Nanobody changes at the surface of L-rhamnose mutarotase

The target is L-rhamnose mutarotase: MQRVCFLLKVRRDRIAEYRERHAAVWPEMCEALSATGWHNYSLFLRDDGLLVGYLETEDFAAARSGMEATEVNARWQAEMGPLFESLDGDRPDEAMKPLTEVFHLA

The starting nanobody, numbered sequentially along its chain: EVQLVESGGGLVQPGRSLTLSCAASGSSLNSGFAGWYRQAPGKQRELVAAILGRNIVYADSVKGRFTISRDNAKNSIYLQMNSLRPEDTALYYCARSGSFITGGLYWGQGTQVTVSS

Here is the predicted structure of the unmutated complex.
């Protein structure tokens, strides 16, 4: 089981919409995440748009590939994409780079 | 730097057809997200059509009338718009990204489509 943490950035002018959309994430989207191996998945949002994602999975590459293949993810990504911007000069085509874990207490 | 250039917009009568094109330069985005969005004055950009992997998504308002396609050899995407209506009038934007678009989108400058008698 891997612990994965990543950072994303929501556009400052779209934070309210981001919150609204995630108050009622589509049930089909939640089912797809679970079925493709995303466990204990949380998204934490700072008031300037910094978004911290945390999940546990057996294989993050496989979990991402599994989601990419689903129709619900294509619909979700297409609707949510305009809410995001690049973080710290990252290219839009570089997705969800995991942070290095430097400490863990079981 | 990735650059997206839309073309093919114009003024057309209701019921007619247009094809929009979007060419990418600066990097190949063949395997990632490709989409068309539109924005009418005073509104936020809304999805029109998108391709991610093998999945194609259309907004309900354009299903059956619009077709998105991708030509990887030309690093281009297209939007075939049939049976155009006045409510399709908008600035149409091409958008591209990787497989997960949460890092943001590359955007073109837009091409105007006006559907009017």
């Amino acid at each position: 089981m891997q612990r994965v943490c990543f950072l994303l950035k929501v556009r400052r002018d779209r934070i309210a919409e981001y919150r609204e959309r995630h108050a009622a994430v589509w049930p089909e989207m939640c089912e797809a995440l679970s079925a493709t191996g995303w466990h204990n998945y949380s998204l934490f949002l700072r008031d300037d748009g910094l978004l911290v994602g945390y999940l546990e999975t057996e294989d993050f590459a496989a979990a991402r590939s599994g989601m990419e293949a689903t129709e619900v993810n294509a619909r979700w990504q297409a609707e949510m994409g305009p809410l995001f911007e690049s973080l710290d000069g990252d290219r839009p085509d570089e997705a969800m780079k995991p942070l290095t874990e430097v400490f863990h207490l079981a | 730097e990735v650059q997206l250039v839309e073309s093919g917009g114009g003024l057309v009568q209701p019921g007619r057809s247009l094809t929009l094109s979007c060419a990418a330069s600066g990097s190949s985005l063949n395997s990632g997200f490709a989409g068309w969005y539109r924005q009418a004055p005073g509104k936020q950009r809304e999805l029109v059509a998108a391709i991610l992997g093998r999945n194609i998504v259309y907004a309900d308002s354009v299903k059956g009338r619009f077709t998105i396609s991708r030509d990887n050899a030309k690093n281009s995407i297209y939007l075939q718009m049939n049976s155009l209506r006045p409510e399709d009038t908008a600035l149409y934007y091409c958008a591209r990204s990787g497989s997960f678009i949460t890092g943001g989108l590359y955007w073109g400058q837009g091409t105007q489509v006006t559907v009017s008698s």

All structures and outcomes here are a model's predictions, plausible but unverified by measurement.

What does V57M+T102M do to the starting nanobody?

Prediction: It is expected to impair binding greatly. In CDR2, Met57 keeps the valine's contacts with target Ala74 and Arg75 and adds Ala78. In CDR3, residue 102 leaves target Leu8 for Met29, Tyr41 and Trp76. The binder shifts and loses contacts elsewhere, so accommodating the longer side chains may cost more than they gain.

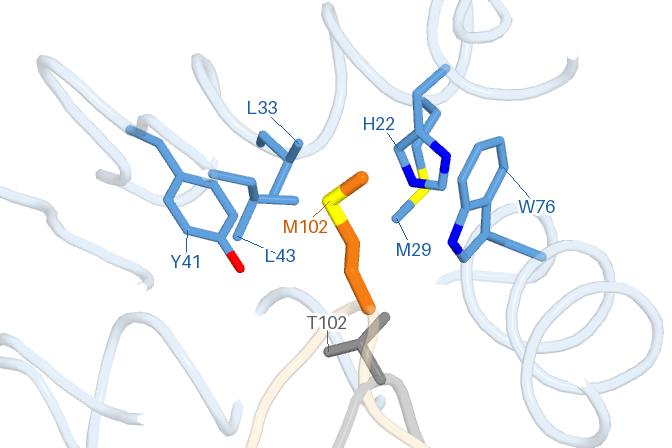
T102M near target Met29, Tyr41 and Trp76, with the old binder laid onto the new pose, the old side chain gray, the new orange and target residues blue. Here and below, any dashes link polar atoms that lie close in one sampled model; the text follows the consensus of the predictions, so the two can differ.

How does I101H+T102W compare with the current lead, the starting design?

Prediction: Modelled binding is about the same. Binder Ile101 lies against target Gln77 and Gly81, hydrogen-bonding to Gln77 through its backbone, whereas His101 only grazes Leu8 and Arg64. Trp102 makes less contact with target Leu8 than threonine does, and the pose shifts. The contacts do not explain why this is tolerated.

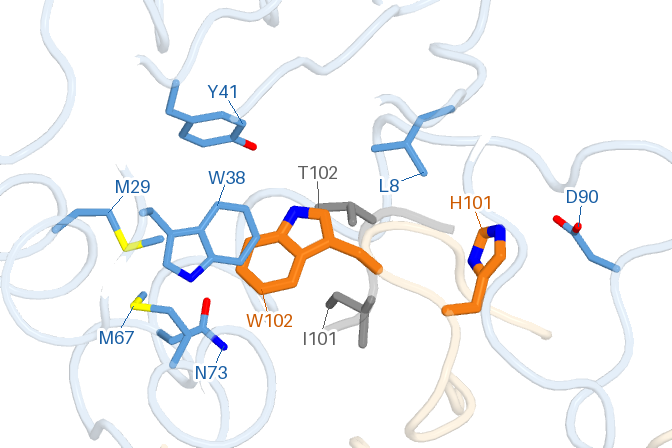
I101H+T102W near target Leu8, Met29 and Trp38, with the old binder laid onto the new pose.

What follows from L52T+F100D?

Prediction: The modelled interface deteriorates. Binder residue 52 keeps target Ala74 but loses Gln77. Binder Phe100 rests against target Arg64, Met67 and Met96, while Asp100, in a shifted pose, retains only Arg64. Lost hydrophobic contact at either position could be responsible.

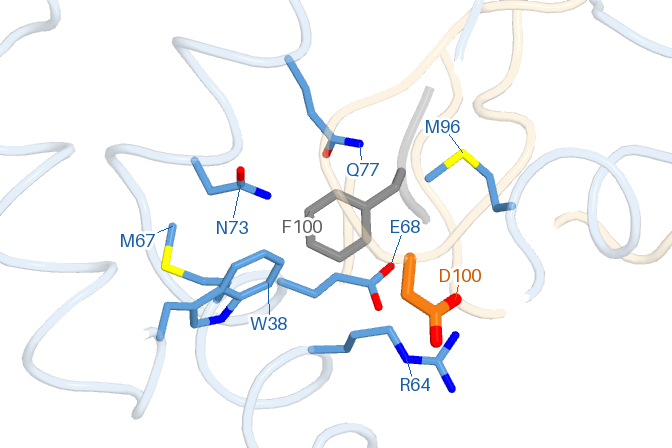
F100D beside target Arg64, Met67 and Met96.

How does the mutant T102K+G104A fare?

Prediction: Expected binding hardly changes. Lys102 trades target Leu8 for salt bridges with Asp90 and Glu94 and a hydrogen bond to the Arg91 backbone. Ala104 meets target Glu85, which glycine only skims. Binder Ser97 and Ser99 lose their hydrogen bonds, perhaps cancelling the benefit of pairing opposite charges.

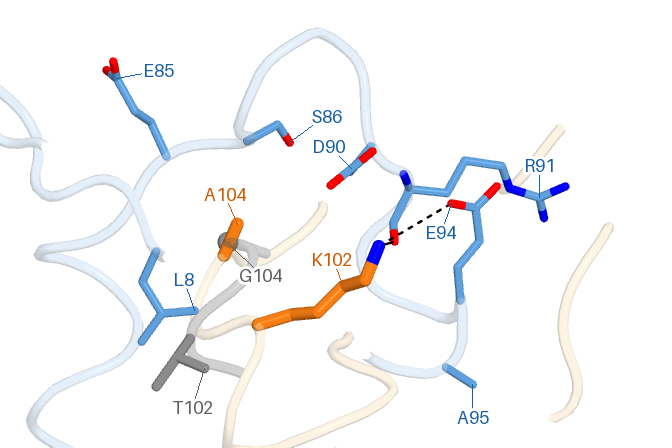
T102K+G104A with target Glu85, Asp90 and Glu94.

What is the effect of L105S+Y106R?

Prediction: This mutant is less likely to bind, by the model. Binder Leu105 covers target Gly81 and Pro82, and binder Tyr106 lies along Pro92 and hydrogen-bonds to Asp93. Their replacements hydrogen-bond to the target's Gly81 backbone and Ser86, respectively, and the pose moves. These polar links seem a poor substitute for the lost packing.

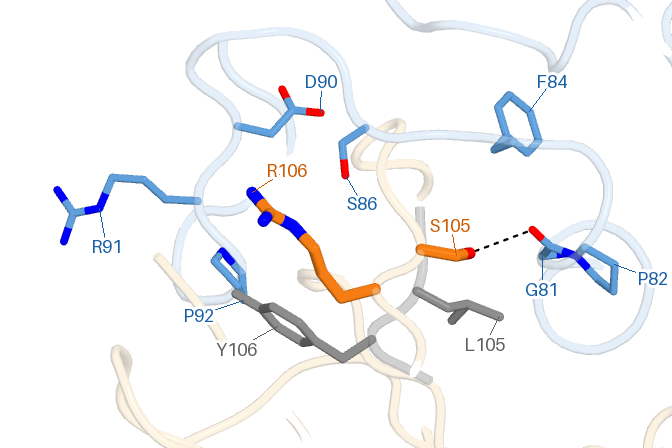
L105S+Y106R with target Gly81, Pro82, Ser86 and Pro92.

What happens with N55F+G104P?

Prediction: The modelled interface holds level. Phe55 exchanges the asparagine's hydrogen bonds to the backbone of target Ala69 and Thr70 for packing there. Pro104 nestles against target Phe84, Glu85, Ser86, Pro92 and Ala95, where glycine makes little contact. A gain at one position may mask a loss at the other.

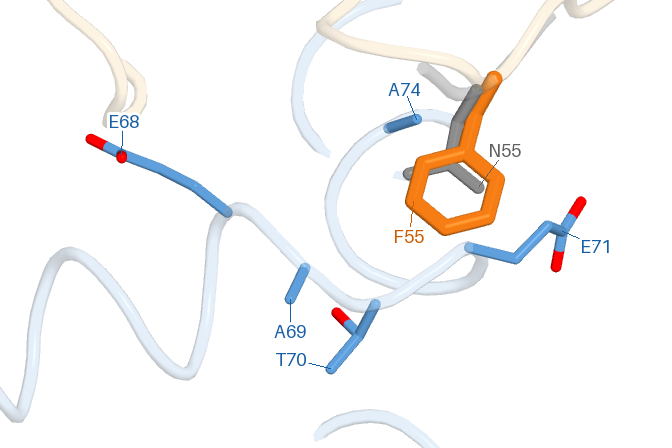
N55F beside target Ala69, Thr70, Glu71 and Ala74.

What does G104P+L105F do?

Prediction: It is predicted to improve binding and becomes the current lead. Pro104 again fills the space by target Phe84, Glu85 and Pro92, while Phe105 covers target Gly81 and Pro82 as leucine does. Proline may also stiffen CDR3, although neither change is tested alone.

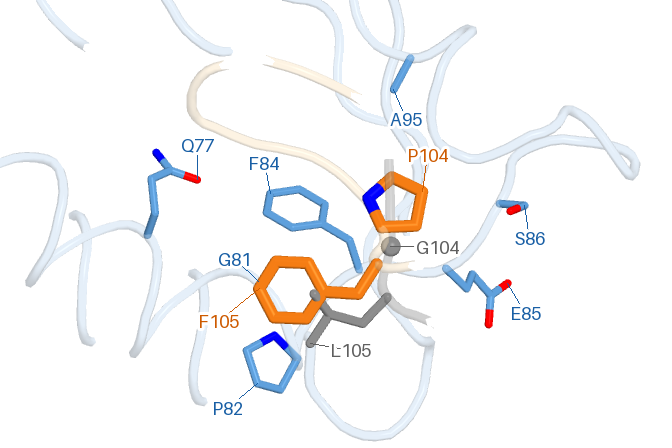
G104P+L105F with target Gly81, Pro82, Phe84 and Glu85.

How does the current lead respond to F100N+T102F?

Prediction: The modelled interface improves, and both changes are carried forward. Binder Phe100 touches target Trp38, Arg64, Glu68 and Met96; Asn100 keeps Met96 and hydrogen-bonds to Arg64 and the Ala95 backbone. Phe102 replaces a loosely engaged threonine and settles among target Met29, Trp38, Trp76 and Met96. The pair plausibly moves the loop's aromatic ring into better hydrophobic surroundings while giving nearby polar groups a partner.

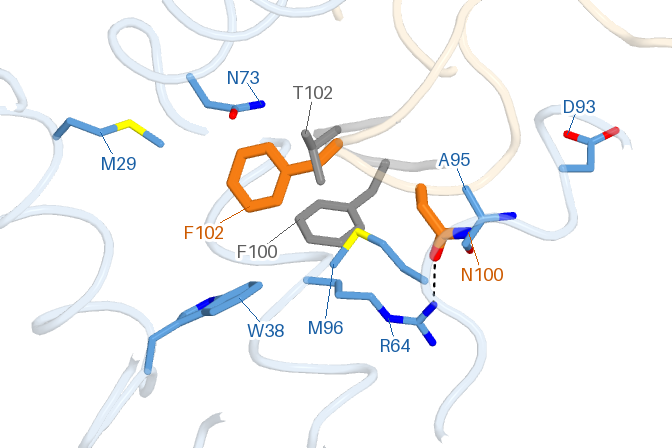
F100N+T102F with target Met29, Trp38, Arg64 and Ala95.

What comes of F33L+S97D?

Prediction: The mutant is more likely to bind, by the model, and becomes the current lead. In CDR1, Leu33 preserves the phenylalanine's contacts with target Gln77 and Ala78. Asp97 hydrogen-bonds to target Gln77, which serine scarcely reaches, and binder Asn100 gains a bond to the target's Pro92 backbone. These gains may outweigh placing Asp97 near the like charge of target Glu68.

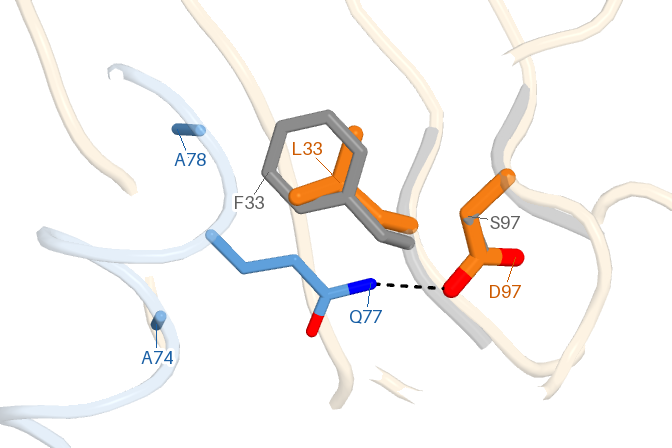
F33L+S97D with target Ala74, Gln77 and Ala78.

How does L52V+Y106W compare?

Prediction: Computed binding is essentially unchanged. The shorter Val52 keeps target Ala74 but loses Glu68. Trp106 gives up the tyrosine's hydrogen bonds to target Asp93 and lies against Arg91 and Pro92, where its broader ring may compensate. The current lead stays.

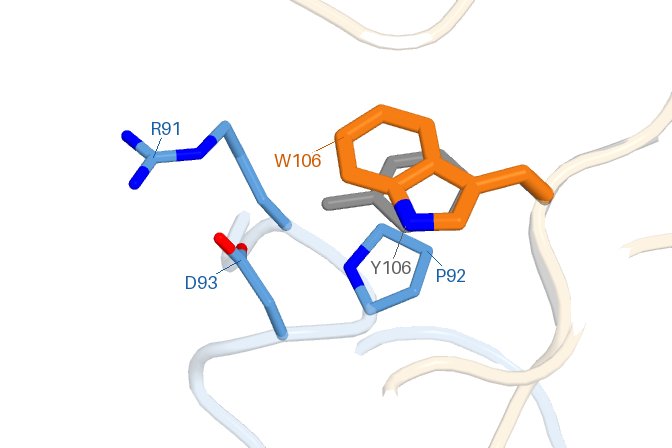
Y106W beside target Arg91, Pro92 and Asp93.

What is the effect of N100F+F102R?

Prediction: The modelled interface deteriorates sharply. Phe100 touches target Arg64 and Met96 but loses the asparagine's hydrogen bonds to the Pro92 and Ala95 backbone. Arg102 leaves the target's methionine and tryptophan cluster for Leu8, Gly81 and Phe84. A charge in those nonpolar surroundings probably adds to the cost.

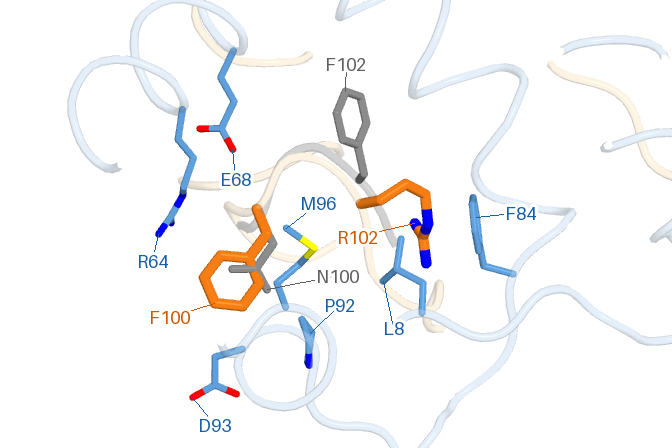
N100F+F102R with target Leu8, Arg64, Phe84 and Met96.

How does S28T+N100F fare?

Prediction: It is predicted to impair binding. Binder residue 28 has no stable target contact in either form, which points to N100F as the likely cause. The ring reaches target Phe6, Leu8, Phe60, Arg64 and Met96, yet the asparagine's hydrogen bonds disappear and binder Ile101 and Phe102 lose contacts. Extra hydrophobic contact apparently cannot repay that in this version of the loop.

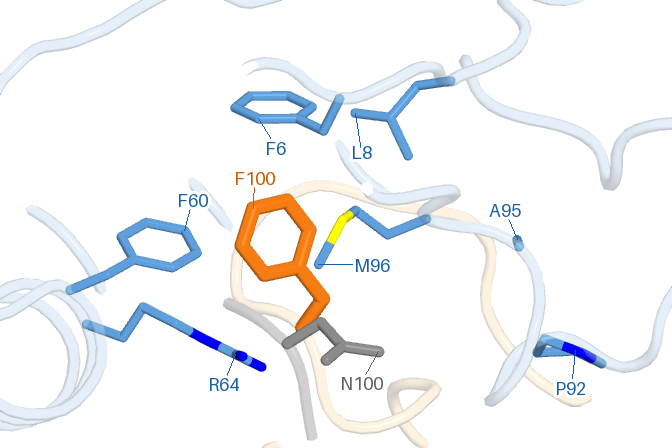
N100F among target Phe6, Leu8, Phe60 and Met96.

What happens with D97S+N100F?

Prediction: Binding becomes less likely, by the model. Ser97 loses the aspartate's hydrogen bond to target Gln77, and Phe100 again swaps bonds to the target backbone for the patch around Phe6 and Phe60. This fits a preference for Asn100 but leaves the contribution of Asp97 unresolved.

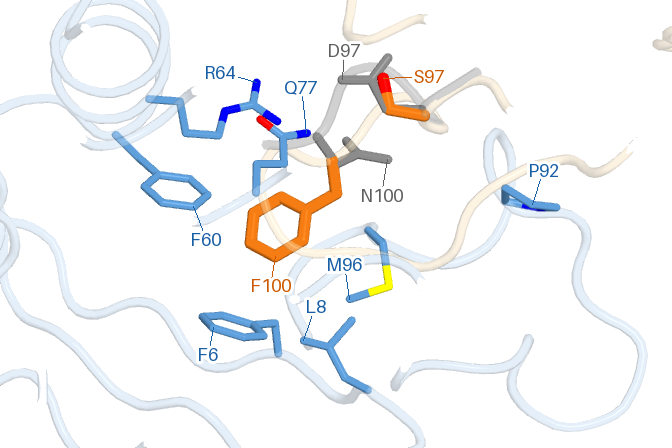
D97S+N100F with target Phe6, Phe60, Gln77 and Pro92.

What does G32T+L52Y do?

Prediction: The modelled interface deteriorates. Binder Gly32 brushes target Glu68, whereas Thr32 finds no lasting partner. Tyr52 keeps the leucine's contacts with target Glu68 and Ala74 and hydrogen-bonds to the Glu68 backbone. However, binder Asn55 and Val57 both lose target Ala74, suggesting that added bulk displaces CDR2.

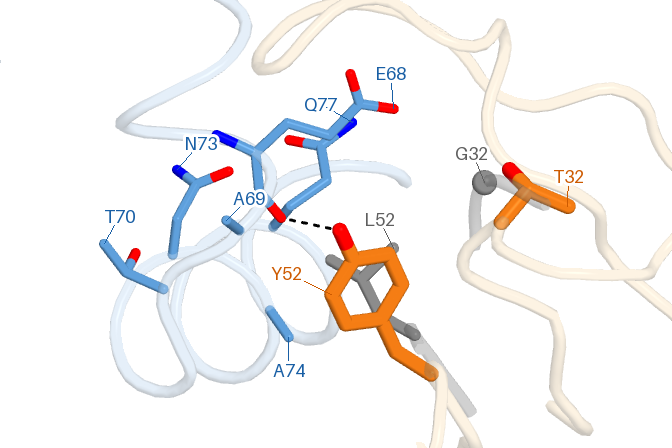
G32T+L52Y with target Glu68, Asn73 and Ala74.

What follows from L52R+G98L?

Prediction: The pair is expected to impair binding. Like tyrosine, Arg52 retains the leucine's contacts and adds a hydrogen bond to the target's Glu68 backbone. Leu98 leans on target Asp93, which glycine only grazes. Binder Val57 again loses target Ala74, and binder Leu33 loses target Gln77, so the larger side chains may be unsettling their neighbours.

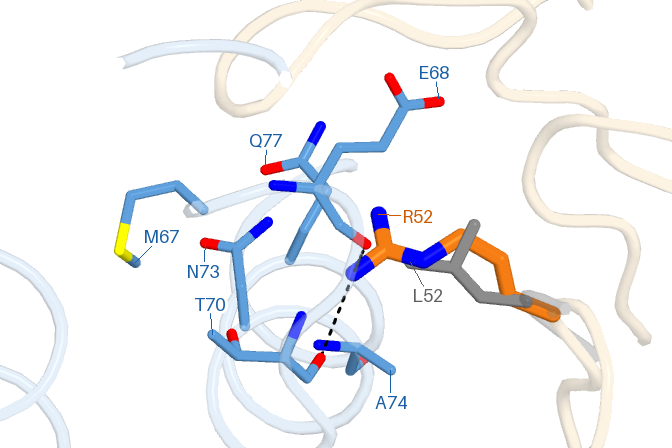
L52R beside target Glu68, Ala74 and Gln77.

How does I101Y+F102L compare with the current lead?

Prediction: Modelled binding stays about level, and the changes are not kept. Tyr101 retains the isoleucine's contacts with target Trp38, Arg64 and Gln77, adds Met67 and Met96, and hydrogen-bonds to Asn73. Leu102 withdraws from the target's methionine and tryptophan cluster to Gln77. Gains at one position may balance losses at the other.

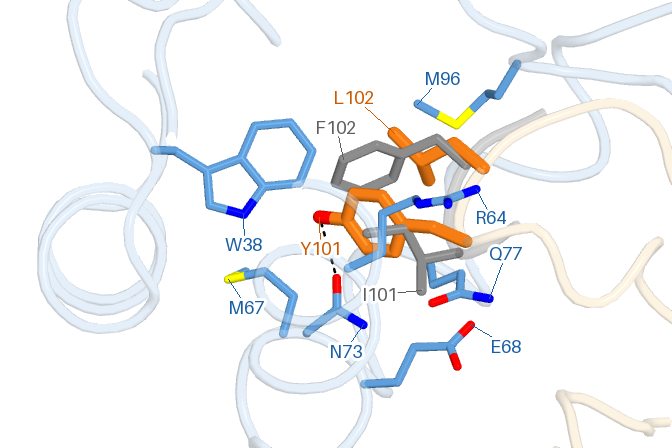
I101Y+F102L with target Trp38, Met67, Asn73 and Gln77.

The best design overall carries F33L+S97D+F100N+T102F+G104P+L105F and is predicted to bind far better than the start: EVQLVESGGGLVQPGRSLTLSCAASGSSLNSGLAGWYRQAPGKQRELVAAILGRNIVYADSVKGRFTISRDNAKNSIYLQMNSLRPEDTALYYCARDGSNIFGPFYWGQGTQVTVSS

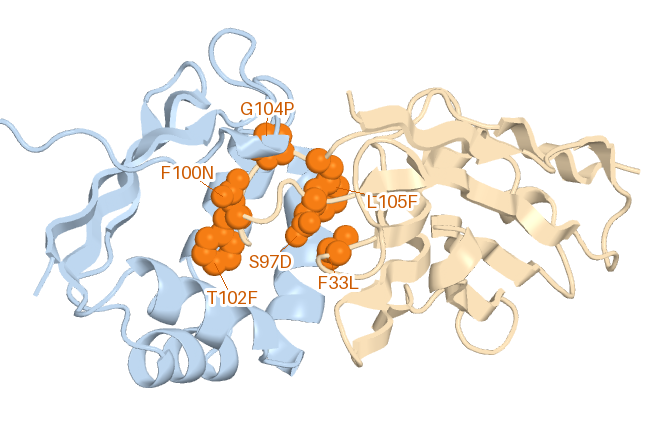
The whole final complex, with the target pale blue, the binder pale orange and side chains that differ from the start as orange spheres.

Against this target, the predictions favor an interface carried mainly by CDR3, although paired changes leave individual credit uncertain. The best-supported choice is Asn100, whose small amide bonds to the target backbone at Pro92 and Ala95, alongside an aromatic Phe102 among target Met29, Trp38, Trp76 and Met96. Reaching that cluster is not sufficient, as the Met102 mutant shows, and leaving it is tolerated when Leu102 accompanies Tyr101. The favored loop also has Asp97 bonding to target Gln77, Pro104 against target Phe84 and Glu85, a hydrophobic residue at 105 over target Gly81, and an aromatic one at 106 over target Pro92.

Outside CDR3, the model favors modest nonpolar side chains at binder positions 33, 52 and 57, along the target helix bearing Ala74 and Ala78. It disfavors mutants that put tyrosine or arginine at 52, replace 105 and 106 with strongly polar residues, or return phenylalanine to 100 in the remodelled loop, especially together with arginine at 102.